The starting design is a nanobody modelled against bacterial bacteriochlorophyll 4-vinyl reductase.

Starting design: QLQLVESGGGLVQAGGSMRLSCAASGSIIMGYMGWHRQAPGKQRELVAAIEFLKITYDDSVKGRFTISRDNTKNTVYLQMNSLKVEDTAVYYCARDLFFGAPQLYWGQGTQVTVSS

Target: MPATHHAVGGARIGPNSLIQTVGALEEQHGTQEAYRLLERIGHGALATQLPTTMVDEQEFIALMGGLRAELGLEGAAQVLARAGERTADYLLAHRIPAPARFILPRLPRRLALRIFLKAIAGHAWTFAGSGRFSFTVERHGATLRLADCPEARGINASEPVCSFYAACFQALLRPLIDPKLTVRERACAAQGAEVCSFEVLVGK

Predicted complex (target, then binder):
């Protein structure tokens, strides 16, 4: 079956953005309160029907905006960080080839980062939507960059806000590269930076 | 915008050879890249695929077709030798969406016609 790109409304991203955010909300607040919250913010359909195909990035952006309005920036960040971890768990279990999960942790860390981040960049449109992903491998890790990051779009904050992507990158890279690896967003478009930048540091 | 660019295809006599190419935007080193085909009135079927280090062939093409990739050009090839009339089909390049949905992303397809 040929794939079709819909140009209407905006770029499309993977459904795990919505699925795992709902799951994280249920996990942290309980099923009934999560569903009431989803209804209050205009996403009540997600309580009964989760997507199975690519979704409009605007649905994810709107969901994150609603969570921030209801829970505040910190409360939404806790849900979104957990959603990022759940997304990484799904990808490791279902999308990363088993041989890659065996081989990458046994390679020199910079080589493994280069190989894996290059593979990620080849599929960047599926998680960044209309945003753009790039990376630089460095002596002690990497810098990841998201231009026009969906999680930072349309908001202003004093601290970085991209908890979903930071947690997802961290939880994904740890089993593949280095279990002590950390990912922190160091510059964020919500703070006025040109792009969202994530520092990846490998352990010693 | 365009993620897969297919080339090759056309008319060939039985016993002949042909090479198909599929250029992807971005790295193909880890994910799924594959060739599928659909003959008139039939279901689309896998022909050959590469996923990371694993190469898979349908039994009907083993020994005659070879899939390969060039990671520097982000291109996968299908070398088709000893072609048979039964190989006549539209050949589609496909790749996984990785972080996206579990469905494959498909190229537009290229016609291969094997004449007797």
């Amino acid at each position: 079956m040929p794939a079709t790109h819909h140009a209407v409304g905006g770029a499309r991203i993977g459904p795990n953005s919505l699925i795992q955010t709902v799951g994280a909300l249920e996990e942290q607040h309980g099923t009934q309160e999560a569903y009431r919250l989803l209804e209050r913010i205009g996403h009540g359909a997600l309580a009964t029907q989760l997507p199975t195909t690519m979704v409009d990035e605007q649905e994810f952006i709107a969901l994150m905006g609603g969570l921030r309005a209801e829970l505040g920036l910190e409360g939404a960040a806790q849900v979104l960080a957990r959603a990022g971890e759940r997304t990484a768990d799904y990808l490791l279990a279902h999308r990363i080839p088993a041989p890659a999960r065996f081989i990458l942790p046994r390679l020199p860390r910079r080589l493994a980062l280069r190989i894996f981040l290059k593979a990620i960049a080849g599929h960047a449109w599926t998680f960044a939507g209309s945003g753009r992903f790039s990376f630089t491998v460095e002596r002690h890790g990497a810098t990841l960059r998201l231009a026009d990051c969906p999680e930072a779009r349309g908001i202003n904050a004093s601290e970085p806000v991209c908890s979903f992507y930071a947690a997802c990158f961290q939880a994904l890279l740890r089993p593949l590269i280095d279990p002590k690896l950390t990912v922190r967003e160091r510059a964020c478009a919500a703070q006025g930076a040109e792009v969202c930048s994530f520092e990846v540091l490998v352990g010693k | 915008q365009l993620q897969l660019v297919e080339s090759g295809g056309g008319l060939v006599q039985a016993g002949g050879s042909m090479r198909l190419s599929c250029a992807a935007s971005g790295s193909i080193i880890m994910g799924y890249m594959g060739w599928h085909r659909q003959a008139p009135g039939k279901q689309r079927e896998l022909v050959a695929a590469i996923e990371f280090l694993k190469i898979t062939y349908d039994d009907s093409v083993k020994g005659r077709f070879t899939i390969s990739r060039d990671n520097t050009k982000n291109t996968v090839y299908l070398q088709m030798n000893s072609l048979k009339v039964e190989d006549t089909a539209v050949y589609y390049c496909a790749r996984d969406l990785f972080f996206g949905a579990p469905q494959l992303y498909w190229g537009q397809g290229t016609q291969v016609t094997v004449s007797s």

Numbering runs sequentially along each chain, without an antibody scheme. The binder's CDR3 loop supplies most of the interface, laying Phe98 and Phe99 against a patch that includes target Leu91, Ile96, Ile120 and His123, while its backbone hydrogen-bonds to target Arg95. CDR1 and CDR2 rest near target Pro97 and Ala100. All structures and outcomes here are computed predictions, untested by experiment.

Each trial swaps binder residues in the reference, the best design so far.

## Trial 1

Problem: Leu53 in CDR2 grazes target Ile103. How does Leu53Tyr fare?

Solution: It outperforms the starting design in silico and becomes the reference. Tyr53 makes no lasting contact, but the pose shifts, bringing binder Ser25 against target Trp125 and giving binder Ser27 a backbone hydrogen bond with target Gly122. The benefit may therefore be indirect.

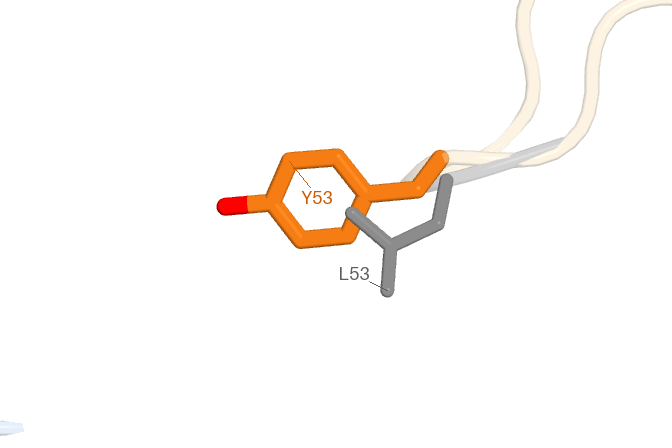
Leu53Tyr is shown with the old binder overlaid on the new pose, old side chain gray and new orange; target residues, otherwise blue, are too distant to appear. Dashes in these pictures mark polar contacts in a single prediction; some don't hold up in repeat predictions, and the text doesn't count them.

## Trial 2

Problem: Tyr105 in CDR3 hydrogen-bonds to target Thr52's backbone and touches Thr53. What does Tyr105Trp do?

Solution: The variant greatly underperforms in silico, with no reliable pose. The larger ring, lacking a hydroxyl, may fit this loop poorly.

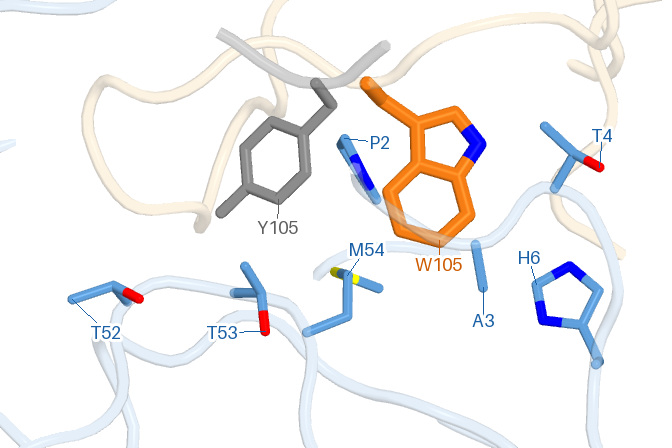
Tyr105Trp appears with target Thr52, Thr53 and Met54.

## Trial 3

Problem: Ser27 in CDR1 contacts target Gly122 and His123, Phe98 occupies the Leu91 patch, and Ala101 in CDR3 meets target Thr52 and Arg95. What follows from Ser27Leu, Phe98Gln and Ala101Arg?

Solution: Together they underperform badly in silico, and the binder cannot be placed with confidence. Losing an aromatic ring or adding positive charge near target Arg95 could be responsible.

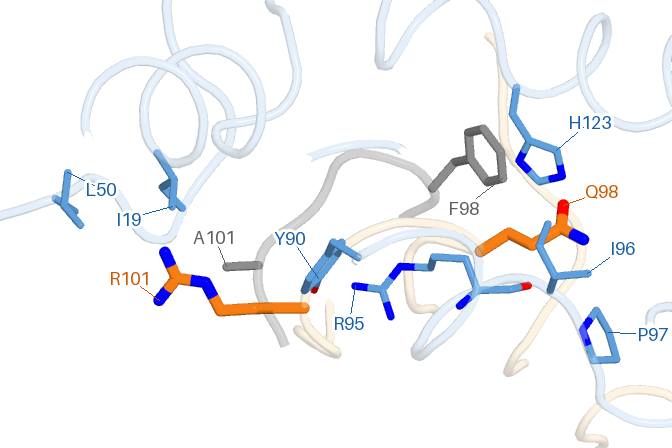
Phe98Gln and Ala101Arg are overlaid on the earlier pose, near target Arg95, Ile96 and His123.

## Trial 4

Problem: Ser27 lies against target Gly122 and His123, Phe52 in CDR2 against target Pro97 and Pro99, and Pro102 in CDR3 against target Tyr90. How do Ser27Ile, Phe52Trp and Pro102Ala fare?

Solution: In silico, they underperform by a wide margin. The pose is uncertain, so contacts cannot explain the result.

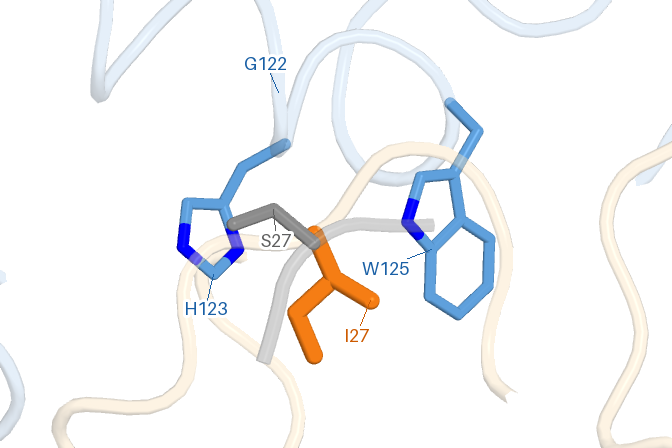
Ser27Ile is drawn with target Gly122, His123 and Trp125.

## Trial 5

Problem: Ser27 meets target Gly122 and His123, Leu97 in CDR3 covers target Met54, Trp125 and Thr126, and Tyr105 touches target Thr52 and Thr53. What about Ser27Thr, Leu97Glu and Tyr105Asn?

Solution: This set strongly underperforms in silico and yields no dependable pose. A charge on a largely nonpolar surface or the loss of Tyr105 may contribute.

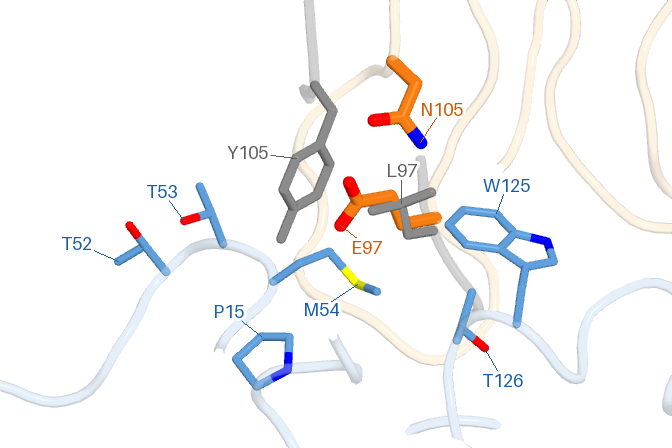
Leu97Glu and Tyr105Asn appear with target Thr52, Met54 and Trp125.

## Trial 6

Problem: In CDR1, Met30 touches target Pro97 and His123, while Gly31 has no consistent partner. Phe98 sits among target Leu91, Ile96, Ile120 and His123. What do Met30Leu, Gly31Ser and Phe98Trp do?

Solution: They outperform the reference in silico, and all are kept. In a shifted pose, Leu30 meets target Ala100 and Ala119, Ser31 hydrogen-bonds to target His123, and Trp98 reaches target Phe116 and Ala119. Fuller packing and the new bond plausibly help, though this trial cannot separate them.

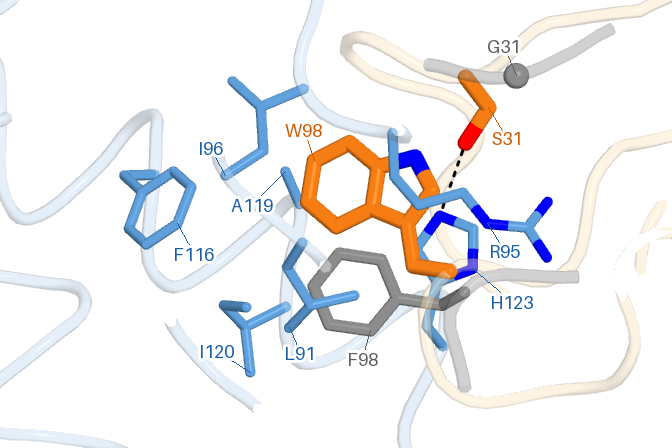
Phe98Trp and Gly31Ser are shown with target Phe116, Ala119 and His123.

## Trial 7

Problem: Binder Arg95 brushes target Gly122 and His123, Leu97 covers target Met54, Trp125 and Thr126, and Tyr105 now leans on target Trp125. How do Arg95Tyr, Leu97Ile and Tyr105Gln compare?

Solution: The combination underperforms sharply in silico. Ile97 stays against target Trp125, but neither Tyr95 nor Gln105 holds a contact, and Trp98 leaves target Ile120. Reduced aromatic packing is a possible cause.

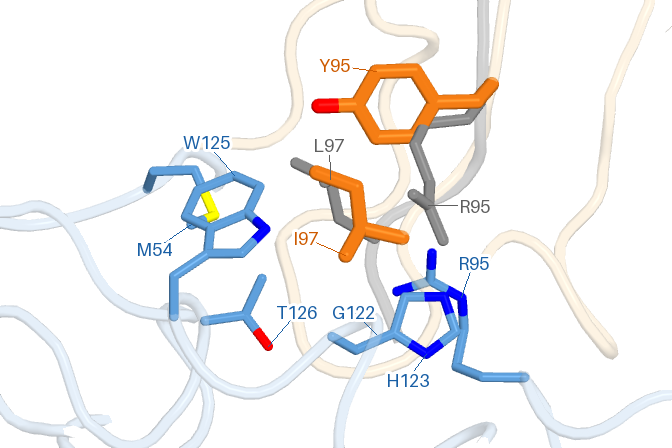
Leu97Ile and Arg95Tyr appear with target Gly122, His123 and Trp125.

## Trial 8

Problem: Ile29 in CDR1 touches target Lys118, Tyr53 has no regular partner, and Trp98 contacts target Ile96, Phe116, Ala119 and His123. What comes of Ile29Leu, Tyr53Leu and Trp98Phe?

Solution: In silico, the variant greatly underperforms. Leu29 meets target Ala119 and His123, and Leu53 grazes target Pro99. Phe98 reaches target Leu91 but misses Phe116 and Ala119, so the smaller ring may account for part of the loss.

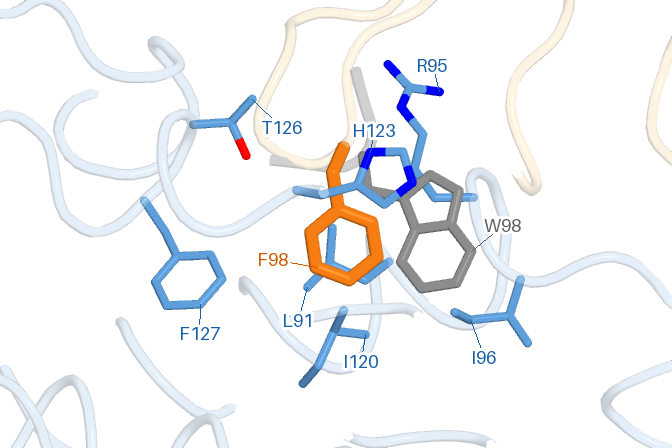
Trp98Phe is drawn with target Leu91, Ile96 and His123.

## Trial 9

Problem: Phe99 nestles among target Thr87, Leu91, Ile120, Thr126 and Phe127. How does Phe99Arg fare?

Solution: Arginine underperforms severely in silico, leaving the pose unresolved. Burying a charge in this mostly hydrophobic pocket is probably costly.

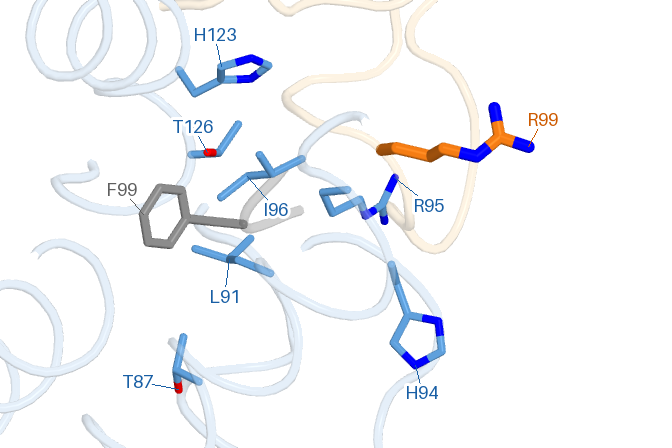
Phe99Arg is overlaid on the earlier pose, near target Thr87, Leu91 and Arg95.

## Trial 10

Problem: Leu97 rests on target Met54, Trp125 and Thr126, and its backbone hydrogen-bonds to target Arg95. What does Leu97Gly do?

Solution: Glycine outperforms leucine in silico and is carried forward. The side-chain packing goes, but the backbone bond remains. Binder Arg95 gains a hydrogen bond to target Gly122's backbone, and Trp98 gains one to target Arg95's backbone. Added flexibility may let CDR3 settle more closely.

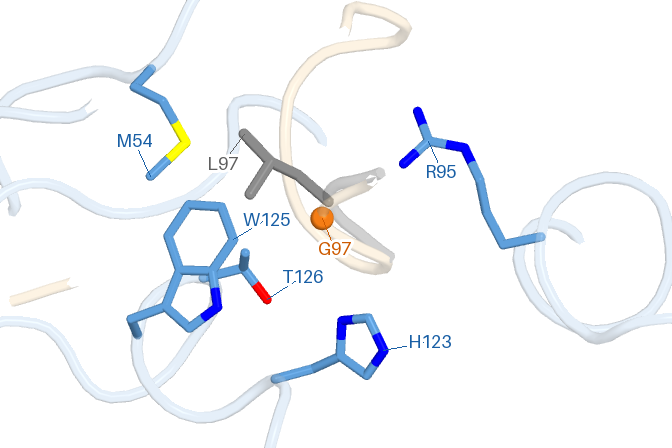
Leu97Gly appears with target Met54, Arg95 and Trp125.

## Trial 11

Problem: Trp98 spans target Ile96, Phe116, Ala119 and Ile120, and hydrogen-bonds to target Arg95 and His123. What happens with Trp98Phe alone?

Solution: It underperforms heavily in silico. Phe98 still touches target Ile96, Phe116 and His123, but loses Ala119, Ile120 and the side-chain hydrogen bonds. Both the indole's size and its NH group probably matter.

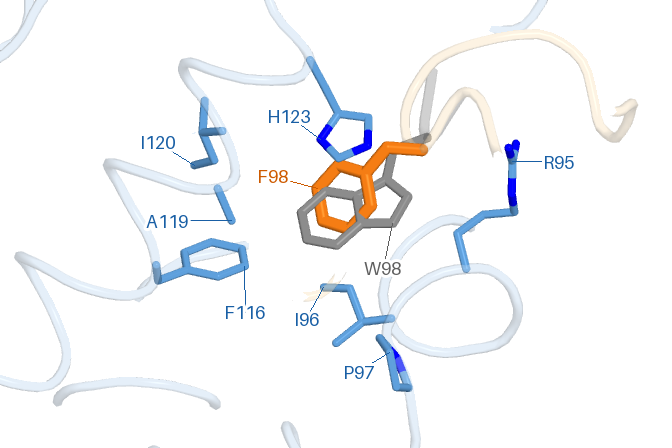
Trp98Phe is shown with target Ile96, Phe116, Ala119 and His123.

## Trial 12

Problem: Phe99 now contacts target Thr87, Leu91, Thr126, Phe127 and Cys168. How does Phe99Tyr compare?

Solution: Tyrosine underperforms in silico, though less drastically than arginine. It keeps most contacts but loses target Cys168, and Trp98 loses its bond to target Arg95's backbone. The pocket seems to accept the ring more readily than the polar hydroxyl.

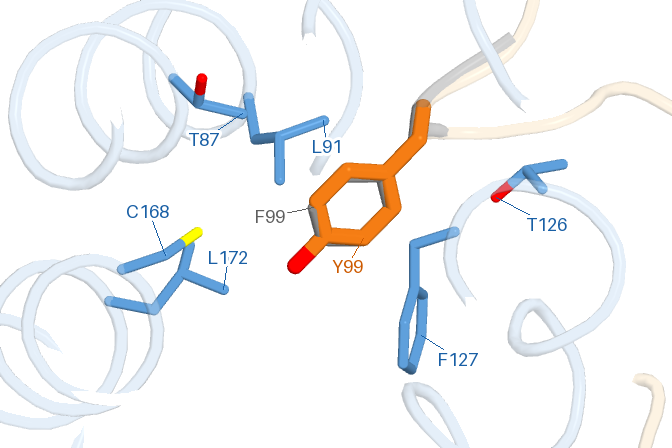
Phe99Tyr is drawn with target Leu91, Phe127 and Cys168.

## Trial 13

Problem: Gly100 in CDR3 hydrogen-bonds through its backbone to target Arg95. What follows from Gly100Leu?

Solution: In silico, this swap underperforms by a large margin. Leu100 finds new partners, including target Ile13, Asn16 and Phe164, but Trp98 loses its hydrogen bonds to target Arg95, and binder Arg95 its bond to target His123. The added bulk probably displaces the loop, costing more than the new contacts return.

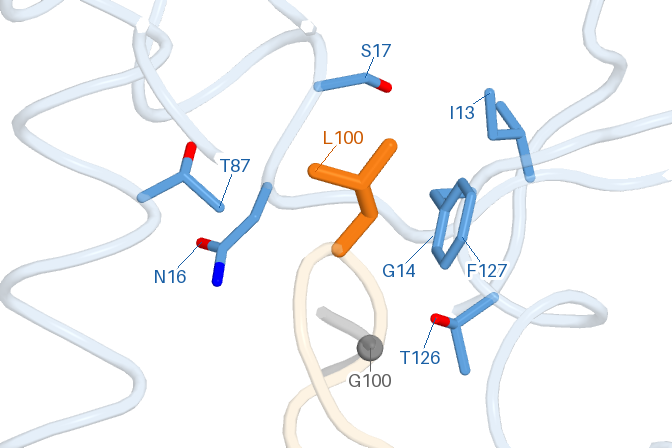
Gly100Leu appears near target Ile13, Asn16 and Phe127, with the old binder overlaid on the new pose.

## Trial 14

Problem: Binder Arg95 in CDR3 hydrogen-bonds to target His123 and the backbone of target Gly122. What does Arg95Trp do?

Solution: Tryptophan greatly underperforms arginine in silico. It lies against target His123, Trp125 and Thr126 without those bonds, and Trp98 loses its own side-chain hydrogen bonds. Packing apparently cannot replace this polar network.

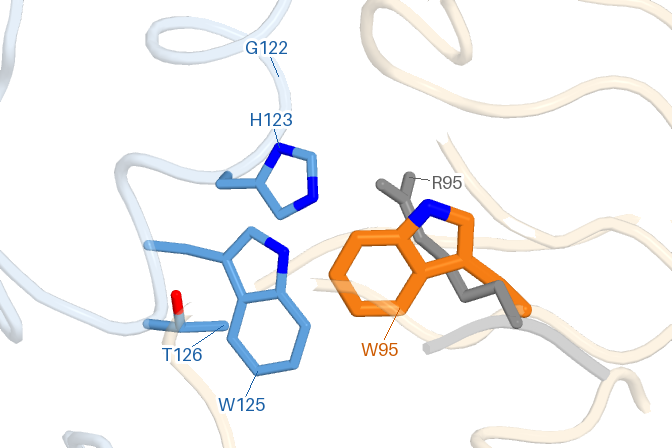
Arg95Trp is shown with target Gly122, His123, Trp125 and Thr126.

## Trial 15

Problem: Trp98 bridges target Arg95 and His123 while covering target Ile96, Phe116, Ala119 and Ile120. How does Trp98Leu fare?

Solution: The variant strongly underperforms in silico. Leu98 touches only target Arg95 and His123, suggesting that hydrophobicity is insufficient without tryptophan's reach and hydrogen bonding.

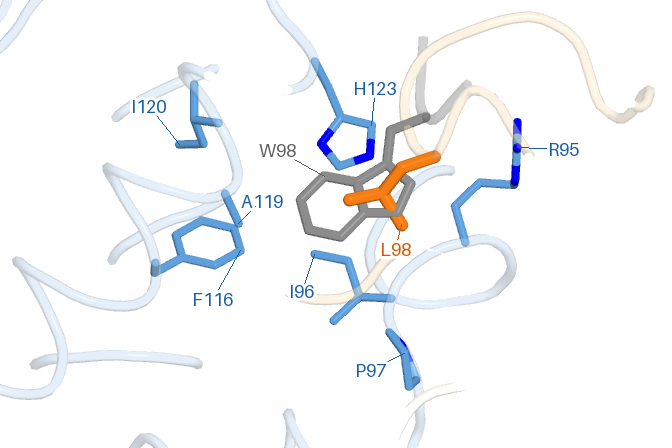
Trp98Leu appears with target Arg95, Ile96, Phe116 and His123.

## The final design

The best design comes from trial 10. It carries Met30Leu, Gly31Ser, Leu53Tyr, Leu97Gly and Phe98Trp, has a confidently predicted interface, and far outperforms the start in silico.

Final design: QLQLVESGGGLVQAGGSMRLSCAASGSIILSYMGWHRQAPGKQRELVAAIEFYKITYDDSVKGRFTISRDNTKNTVYLQMNSLKVEDTAVYYCARDGWFGAPQLYWGQGTQVTVSS

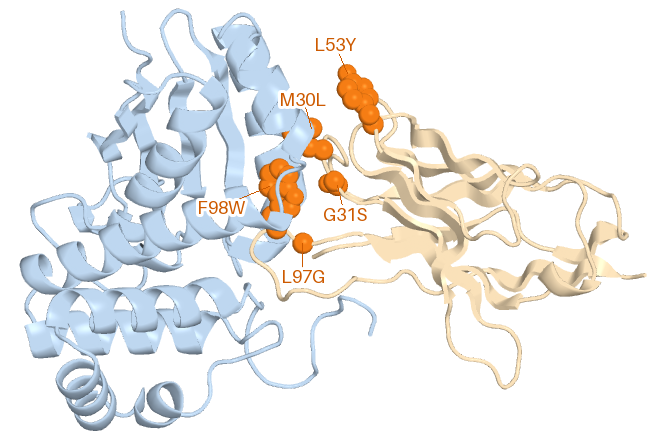
The final complex shows the target in pale blue and the binder in pale orange, with side chains that differ from the start as orange spheres.

## What this target wants

The predictions favor an interface carried by CDR3. Binder position 98 does best with tryptophan, which combines broad packing with hydrogen bonds, and 99 with phenylalanine, in the pocket by target Leu91 and Phe127. Glycines at 97 and 100 flank this pair and bond through their backbones to target Arg95, while arginine at binder 95 engages target Gly122 and His123.

Binder Leu30, Phe52 and Tyr105 add peripheral packing and Ser31 a hydrogen bond, while Tyr53 seems to help indirectly. The predictions disfavor smaller side chains at 98, charge or a hydroxyl at 99, bulk at 100, and tryptophan at 95 or 105.